# A nanobody against a suppressor of fused domain protein

Lysine and tyrosine side chains pose a chemical problem for a binder: each is partly greasy and partly polar. Covering their hydrocarbon surfaces can be favorable, but stripping water from their tips is costly unless the binder supplies a replacement partner. The site studied here, on a suppressor of fused domain protein from Bacillota, presented both residues across a helix, a loop and a short strand.

The target sequence was: GDFWHFVSYGLSELYTKESTDSEYSGYGIELTFKLKKSTNDEEEIKNGCGLLQYVARYIFKTGKVVLPEEYIYMKQTVGIDIQQKSKLTGFLTASDNLAKPLDTPHGKVEFVTLIGATDAELRSVYESETSKLEVRKLLQELGNQITDYNRPVS

The starting binder, a 119-residue nanobody, was: QVKLQESGGGLVQPGGSLRLSCASSVPISTLDFMGWYRQAPGKQRELVAGILRNGDIIYADSVKGRFTISRDDAKNTVFLQMNSLTTEDTAVYYCNADSWTRGVLSEYWGQGTQVTVSS

Backbone model:
Amino acid sequence: GDFWHFVSYGLSELYTKESTDSEYSGYGIELTFKLKKSTNDEEEIKNGCGLLQYVARYIFKTGKVVLPEEYIYMKQTVGIDIQQKSKLTGFLTASDNLAKPLDTPHGKVEFVTLIGATDAELRSVYESETSKLEVRKLLQELGNQITDYNRPVS
Amino acid sequence: QVKLQESGGGLVQPGGSLRLSCASSVPISTLDFMGWYRQAPGKQRELVAGILRNGDIIYADSVKGRFTISRDDAKNTVFLQMNSLTTEDTAVYYCNADSWTRGVLSEYWGQGTQVTVSS
């Protein structure tokens, strides 16, 4: 179906410069976010850009690398949508299935997509002894990388 | 759960100096970022300076060369030495800490301390 595809810019140079001193060497990353289109999307488009900028700010401030099959649990009670009514309160991550890796003068860049997740899903991953496997299970159950703020939740 | 307490704000003349302190209720070695933001009336809160866990330091362009951030792990405290102050530095200064551990992103803020630069 129809969706918006948001792509960040500039994160890959930060990770490339730190690869010699960190656990994560080699490739830089950029963030993406795919959001199902709805009626009157203007505010949600601005919000989607803001969500990417929000996560990017924390990567910059913490120096942490965001990899596929991880998660971002903000322990918030409000949704990530502009009206804060969605049950999706954080993100799972995956390799973007549409934005393929690029070779640049600064090295290879990979795209990591943020996929909206519920508090229950994020808590199950946080409490798991094998969080990466739990993320894989959830990603398989979702079946696609498009965030739908109104998707049915169990 | 992490509590941050600022101190050291006050009134100072242009060209003067102040030293802000931020005490943490937890060892600062467990935090990924500690630093300072400021907010002047009618303006957005802006990053002033920060220290990452690996020791890297960030400064806003407007304060570089005038402000110095440092940390004392034994006291669980981060300091901001502010020199050559101007009226443009007048703001509420907030201590901030971030943690990103096991996928959990947590953000902590102090209550703020007023810095006023005026003659």

All structures and binding changes described here were predicted by computation, and none was observed in an experiment. Residues are numbered sequentially along each chain, without an antibody numbering scheme.

In the starting model, the binder's Phe33, Tyr37, Leu52, Asn96 and Asp98 surrounded the target's Lys61, while binder Asp32 paired with target Lys64. The third complementarity-determining loop, CDR3, lay across target Tyr58 and formed backbone hydrogen bonds with target Tyr71 and Tyr73. Each candidate was made from the current lead, the best design up to that point, and compared with it.

## L52V

L52V likely favored complex formation, according to the prediction. In the binder's CDR2, Leu52 had rested against target Lys61. The shorter, β-branched valine kept that contact and also touched target Thr62, while binder Trp100 gained a backbone hydrogen bond to target Lys64. The smaller side chain may have let the binder settle differently against the end of the helix. This candidate became the current lead.

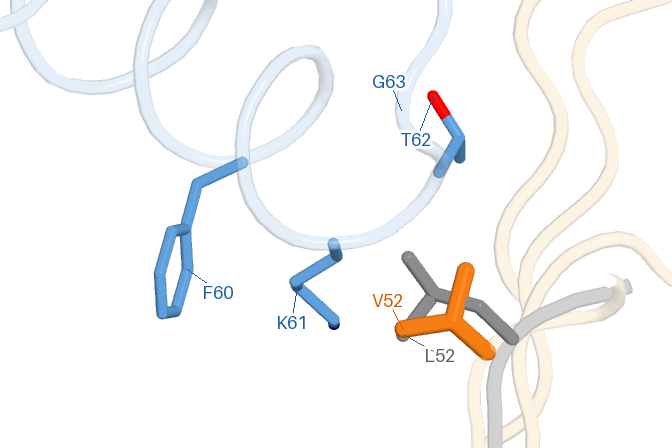
L52V is shown beside target Phe60, Lys61, Thr62 and Gly63, with the old side chain in gray, the new one in orange and target residues in blue. Throughout, dashed lines are the polar contacts of just the one model drawn; the text follows the consensus of the predictions, so the two can differ.

## D32E + L105F

Predicted binding after D32E + L105F deteriorated sharply. Asp32 in CDR1 had touched target Thr62 and formed a salt bridge with Lys64. Leu105 in CDR3 had fitted against target Tyr58, Ile72 and Met74, with its backbone hydrogen-bonded to Tyr73. Both replacements were larger, so crowding was a possible cause, but the candidate could not be placed reliably on the target and neither substitution could be singled out. The lead was unchanged.

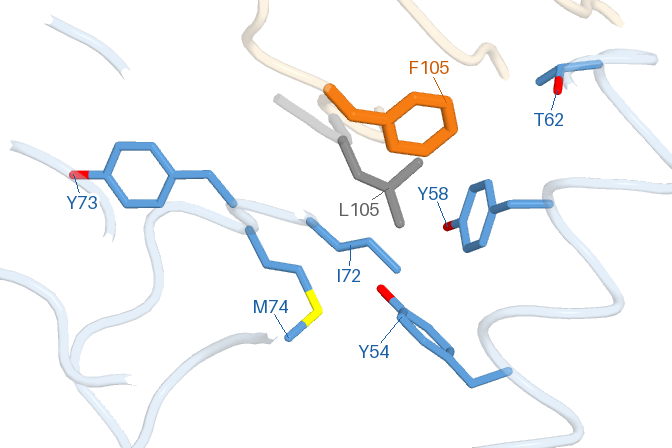
L105F is laid onto the earlier design's pose, near target Tyr58, Ile72, Tyr73 and Met74.

## V52I + D56Y

Relative to the current lead, V52I + D56Y was predicted to bind worse. Isoleucine contacted the same target residues as valine, Lys61 and Thr62. Replacing the binder's Asp56 removed a negative charge near target Glu18, but the tyrosine found no lasting partner. Elsewhere, binder Asp32 packed against target Lys64, and binder Arg53 brought its positive charge close to that same lysine. These small shifts did not clearly explain the loss, and the pair was dropped.

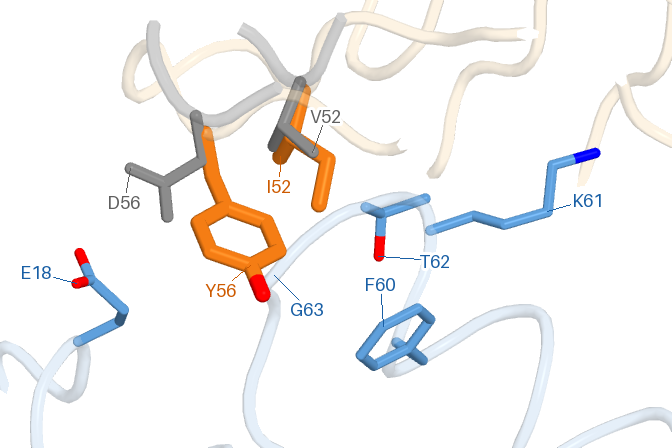
V52I + D56Y is shown with target Glu18, Phe60, Lys61 and Thr62.

## W100L

When the binder carried W100L, its predicted affinity for the target fell. Trp100 in CDR3 had spread its indole ring over target Tyr58, Ile59, Lys64, Val66 and Ile72. Leucine reached only Tyr58 and Lys64, although its backbone hydrogen-bonded to both. The reduced hydrophobic coverage may have been costly in this particular binder, and the lead kept its tryptophan.

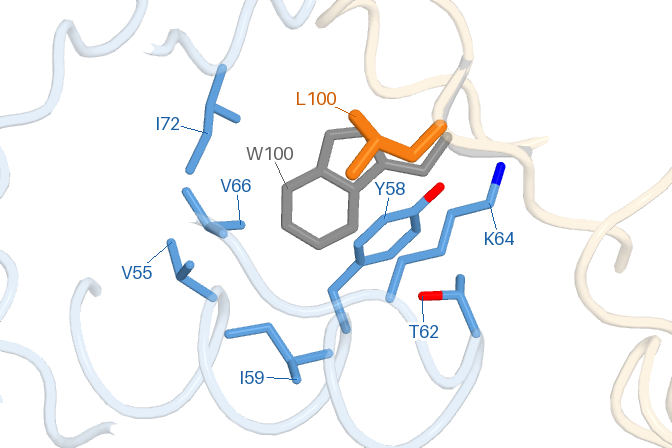
W100L is shown among target Tyr58, Ile59, Lys64, Val66 and Ile72.

## V52R + L105P

What V52R + L105P produced was much tighter predicted binding. The binder's Arg52 packed along target Lys61, Thr62 and Gly63 and hydrogen-bonded to the backbone of Phe60 and Lys61. Carbonyl oxygens near the end of a helix often lack partners, and arginine offers several hydrogen-bond donors that valine does not have.

Pro105 kept leucine's contacts with target Tyr58, Ile72 and Met74. Having no amide hydrogen, it lost the backbone bond to Tyr73, and binder Glu107 also lost its hydrogen bond to Tyr58. Proline may have compensated by stiffening CDR3. The gain could not be divided between the two substitutions, and both passed into the new lead.

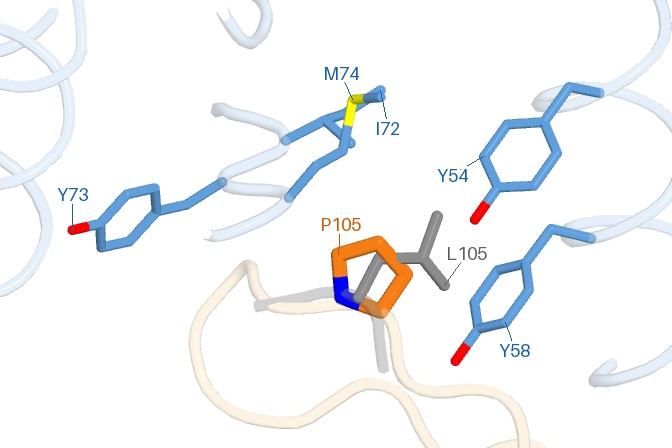
L105P is shown beside target Tyr54, Tyr58, Ile72, Tyr73 and Met74.

## W100Y + R102H

For W100Y + R102H, computed binding to the target was lower. The binder's Tyr100 touched target Tyr58 and Lys64, but lacked tryptophan's contacts with Val66 and Ile72 and its backbone hydrogen bonds. His102 retained the backbone bond to target Tyr71 but lost both ways in which Arg102 had engaged Tyr126: packing, and a hydrogen bond to its backbone. Histidine was probably too short to span that distance. Binder Arg52 also stopped packing on Lys61, and the lead stayed as it was.

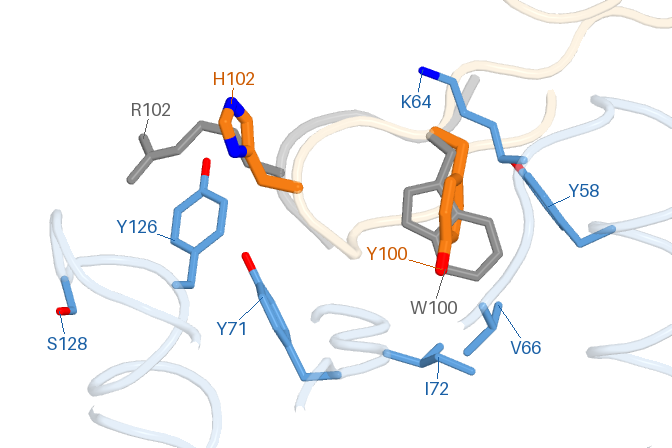
W100Y + R102H is shown with target Tyr58, Lys64, Val66, Tyr71, Ile72 and Tyr126.

## D32N + N96L

D32N + N96L was predicted to disfavor complex formation strongly. The neutral Asn32 still touched target Thr62 but gave up the salt bridge and packing with Lys64. At the base of CDR3, Leu96 only grazed target Lys61, to which asparagine had been hydrogen-bonded. Binder Tyr37 lost its hold on Lys61 as well, and Arg52 no longer packed against it. Depriving both lysines of polar partners plausibly accounted for the decline, though the share of each was unknown. Neither substitution was kept.

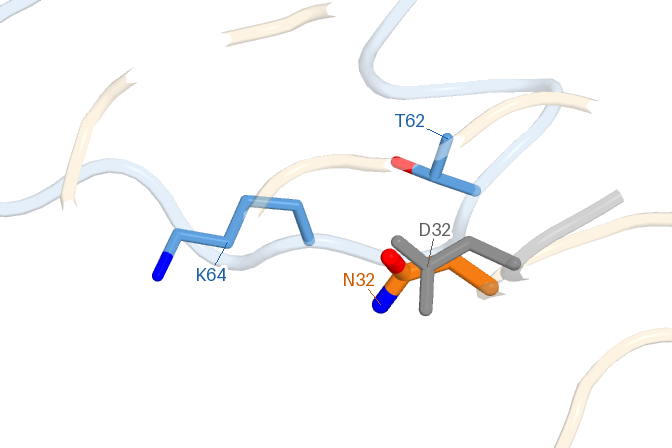
D32N is shown next to target Thr62 and Lys64.

## F33L

Modelled binding after F33L deteriorated greatly. Leucine in CDR1 still touched target Lys61, as phenylalanine had, but the binder's Arg52 lost its packing against Lys61, Thr62 and Gly63. This suggested that the aromatic ring also served as a support for the arginine. A substitution can preserve its own contact and still disturb a neighbor's. Phe33 was retained.

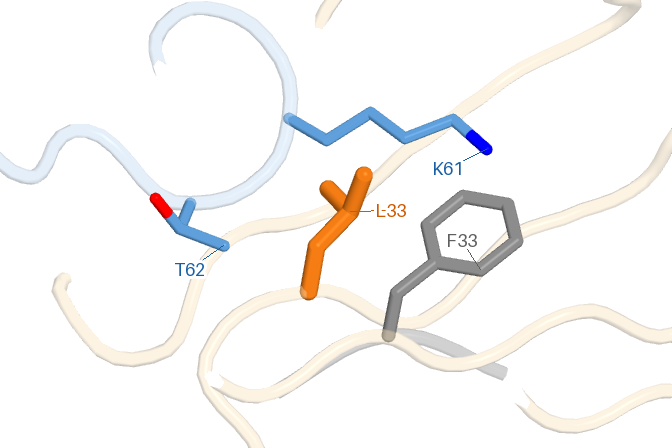
F33L is shown beside target Lys61 and Thr62.

## D98Q

Relative to the current lead, D98Q was expected to bind far worse. Asp98 in CDR3 had packed on target Tyr58 and formed a salt bridge with Lys61. Glutamine is longer and uncharged, and with it no dependable complex emerged. Because this substitution stood alone, it showed that the prediction was sensitive to this position, most likely through the charge pair. The lead kept Asp98.

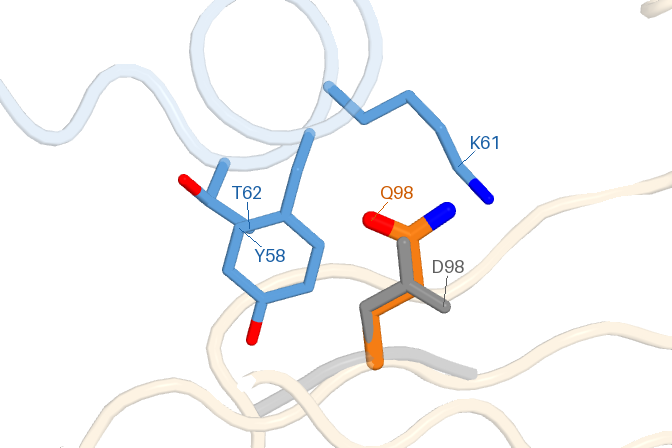
D98Q is laid onto the earlier design's pose, near target Tyr58, Lys61 and Thr62.

## N54D + S99P

With N54D + S99P in the binder, computed affinity fell steeply. Asn54 in CDR2 had made no persistent contact with the target, whereas Ser99 in CDR3 had hydrogen-bonded through its backbone to target Tyr58. Proline restricts the backbone and cannot donate such a bond, which may have disrupted the loop. However, the binding arrangement was too uncertain to inspect, and an effect of the added charge at 54 could not be excluded. Both were discarded.

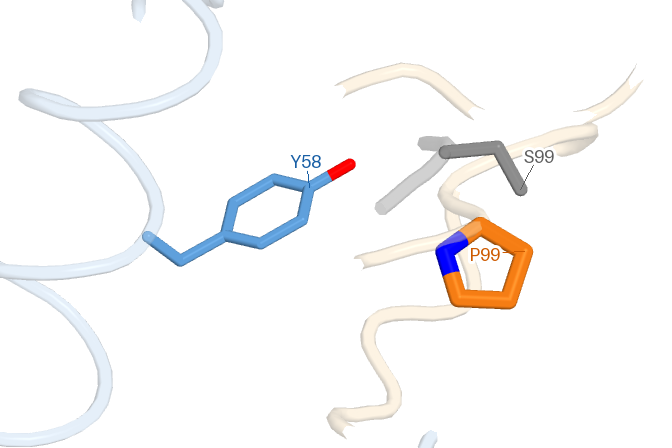
S99P is shown next to target Tyr58.

## W100Y

What W100Y produced on its own was essentially unaltered predicted binding. The binder's Tyr100 lost tryptophan's contacts with target Tyr58 and Ile72, but kept the packing on Lys64 and Val66 and the backbone bond to Lys64. It also added a hydrogen bond to the backbone of Tyr71, which may have offset the smaller ring. The comparison pointed to R102H as the likely liability in the earlier pair. The lead did not change.

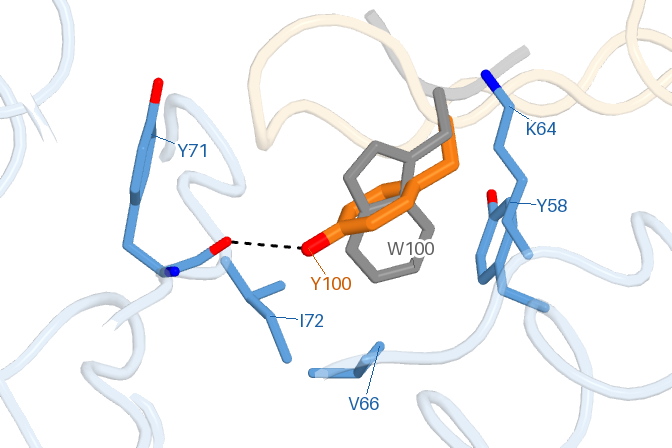
W100Y is shown with target Tyr58, Lys64, Val66, Tyr71 and Ile72.

## D98G + S99Q

For D98G + S99Q, predicted binding was lower. The binder's Gly98 had no side chain to pair with target Lys61 and barely reached Tyr58. Gln99 preserved the backbone hydrogen bond to Tyr58, so the missing carboxylate was the likelier cause. The decline was milder than with D98Q, perhaps because glycine put no bulk in the aspartate's place. This pair was not carried forward.

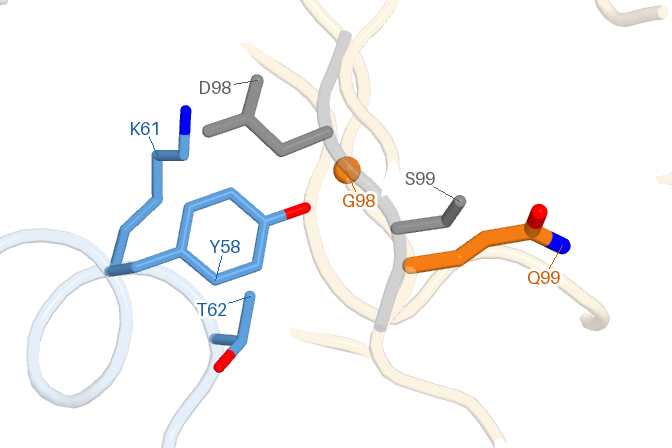
D98G + S99Q is shown near target Tyr58, Lys61 and Thr62.

## N54S + I58F

N54S + I58F strongly disfavored complex formation in the model. The binder's Ile58 in CDR2 had packed against target Phe60, but its phenylalanine replacement made no consistent contact. The whole binder adopted a different pose, in which Ser54 brushed target Tyr71, Glu129 and Ser131. The larger ring may have fitted poorly in the original arrangement, although the pair left that unproven. The lead was retained.

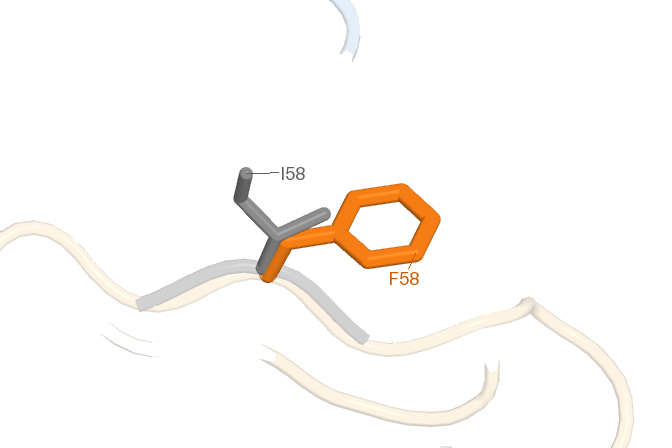
I58F is shown with the old binder laid onto the new pose, where no target residue is close enough to be drawn.

## D98R + P105K

Predicted binding after D98R + P105K deteriorated severely, and no credible pose was found. The binder's Arg98 put a positive charge where aspartate had paired with target Lys61. Lys105 put another where proline had packed against target Tyr58, Ile72 and Met74. Charge repulsion and the burial of a charge in a hydrophobic patch were both reasonable explanations. Neither substitution entered the lead.

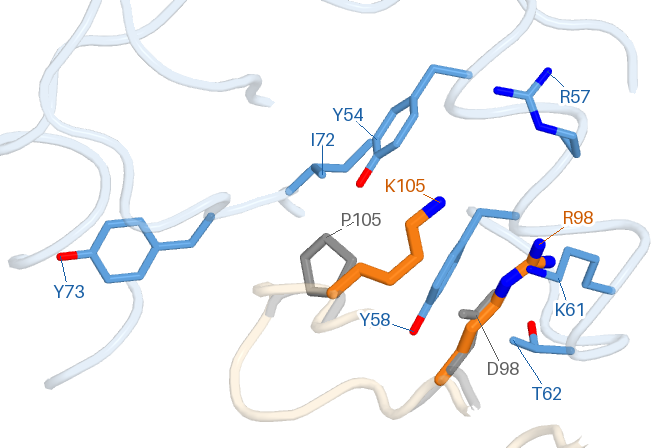
D98R + P105K is laid onto the earlier design's pose, near target Tyr54, Arg57, Tyr58, Lys61 and Ile72.

## W100L + S106E

Relative to the current lead, W100L + S106E was predicted to bind better. The binder's Leu100 kept only the packing and backbone hydrogen bond with target Lys64. Glu106, like the serine before it, scarcely touched target Tyr58, while binder Pro105 gained a contact with target Tyr54.

These contacts did not readily explain the gain. The added negative charge may have suited the target's basic helix, which carried Arg57 and Lys61. Yet W100L had been unfavorable only in a binder lacking Arg52 and Pro105, so the credit could not simply go to S106E. Both substitutions were adopted.

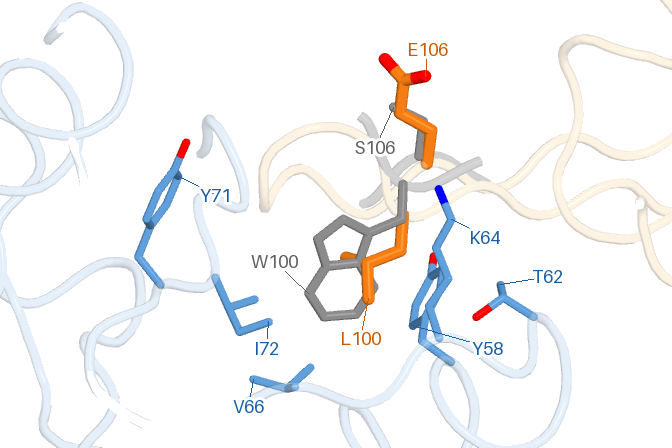
W100L + S106E is shown with target Tyr58, Lys64, Val66 and Ile72.

## The final design

The best design overall combined L52R, W100L, L105P and S106E. It was predicted to bind far better than the starting nanobody, with a confidently modelled interface that also included a salt bridge between binder Glu107 and target Arg57.

Its sequence was: QVKLQESGGGLVQPGGSLRLSCASSVPISTLDFMGWYRQAPGKQRELVAGIRRNGDIIYADSVKGRFTISRDDAKNTVFLQMNSLTTEDTAVYYCNADSLTRGVPEEYWGQGTQVTVSS

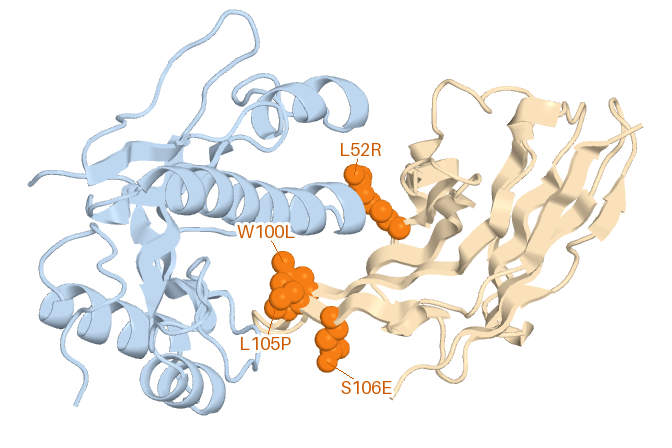
The whole final complex is shown with the target in pale blue, the binder in pale orange and the side chains that differ from the start as orange spheres.

## What this target wants from a binder

The predictions favored enclosing target Lys61 with both polar and nonpolar partners: a carboxylate at binder position 98, hydrogen bonds from Asn96 and Tyr37, and an aromatic ring at 33. The preferred designs also had Asp32 opposite target Lys64, Ile58 against target Phe60, and the long hydrogen-bond donor Arg52 reaching the backbone at the helix's end.

Along CDR3, they favored Arg102 extending to target Tyr126, backbone bonds from positions 102 and 103 to target Tyr71 and Tyr73, and a compact, nonpolar residue at 105 against target Tyr58, Ile72 and Met74. Position 100 accepted tryptophan, tyrosine or leucine, depending on the rest of the binder.

The clearest changes to avoid were removing the charge at 98 and replacing the ring at 33. Proline at 99, histidine at 102, phenylalanine at 58, phenylalanine or lysine at 105, and substitutions at 32 or 96 were also disfavored, although each was tested only as part of a pair.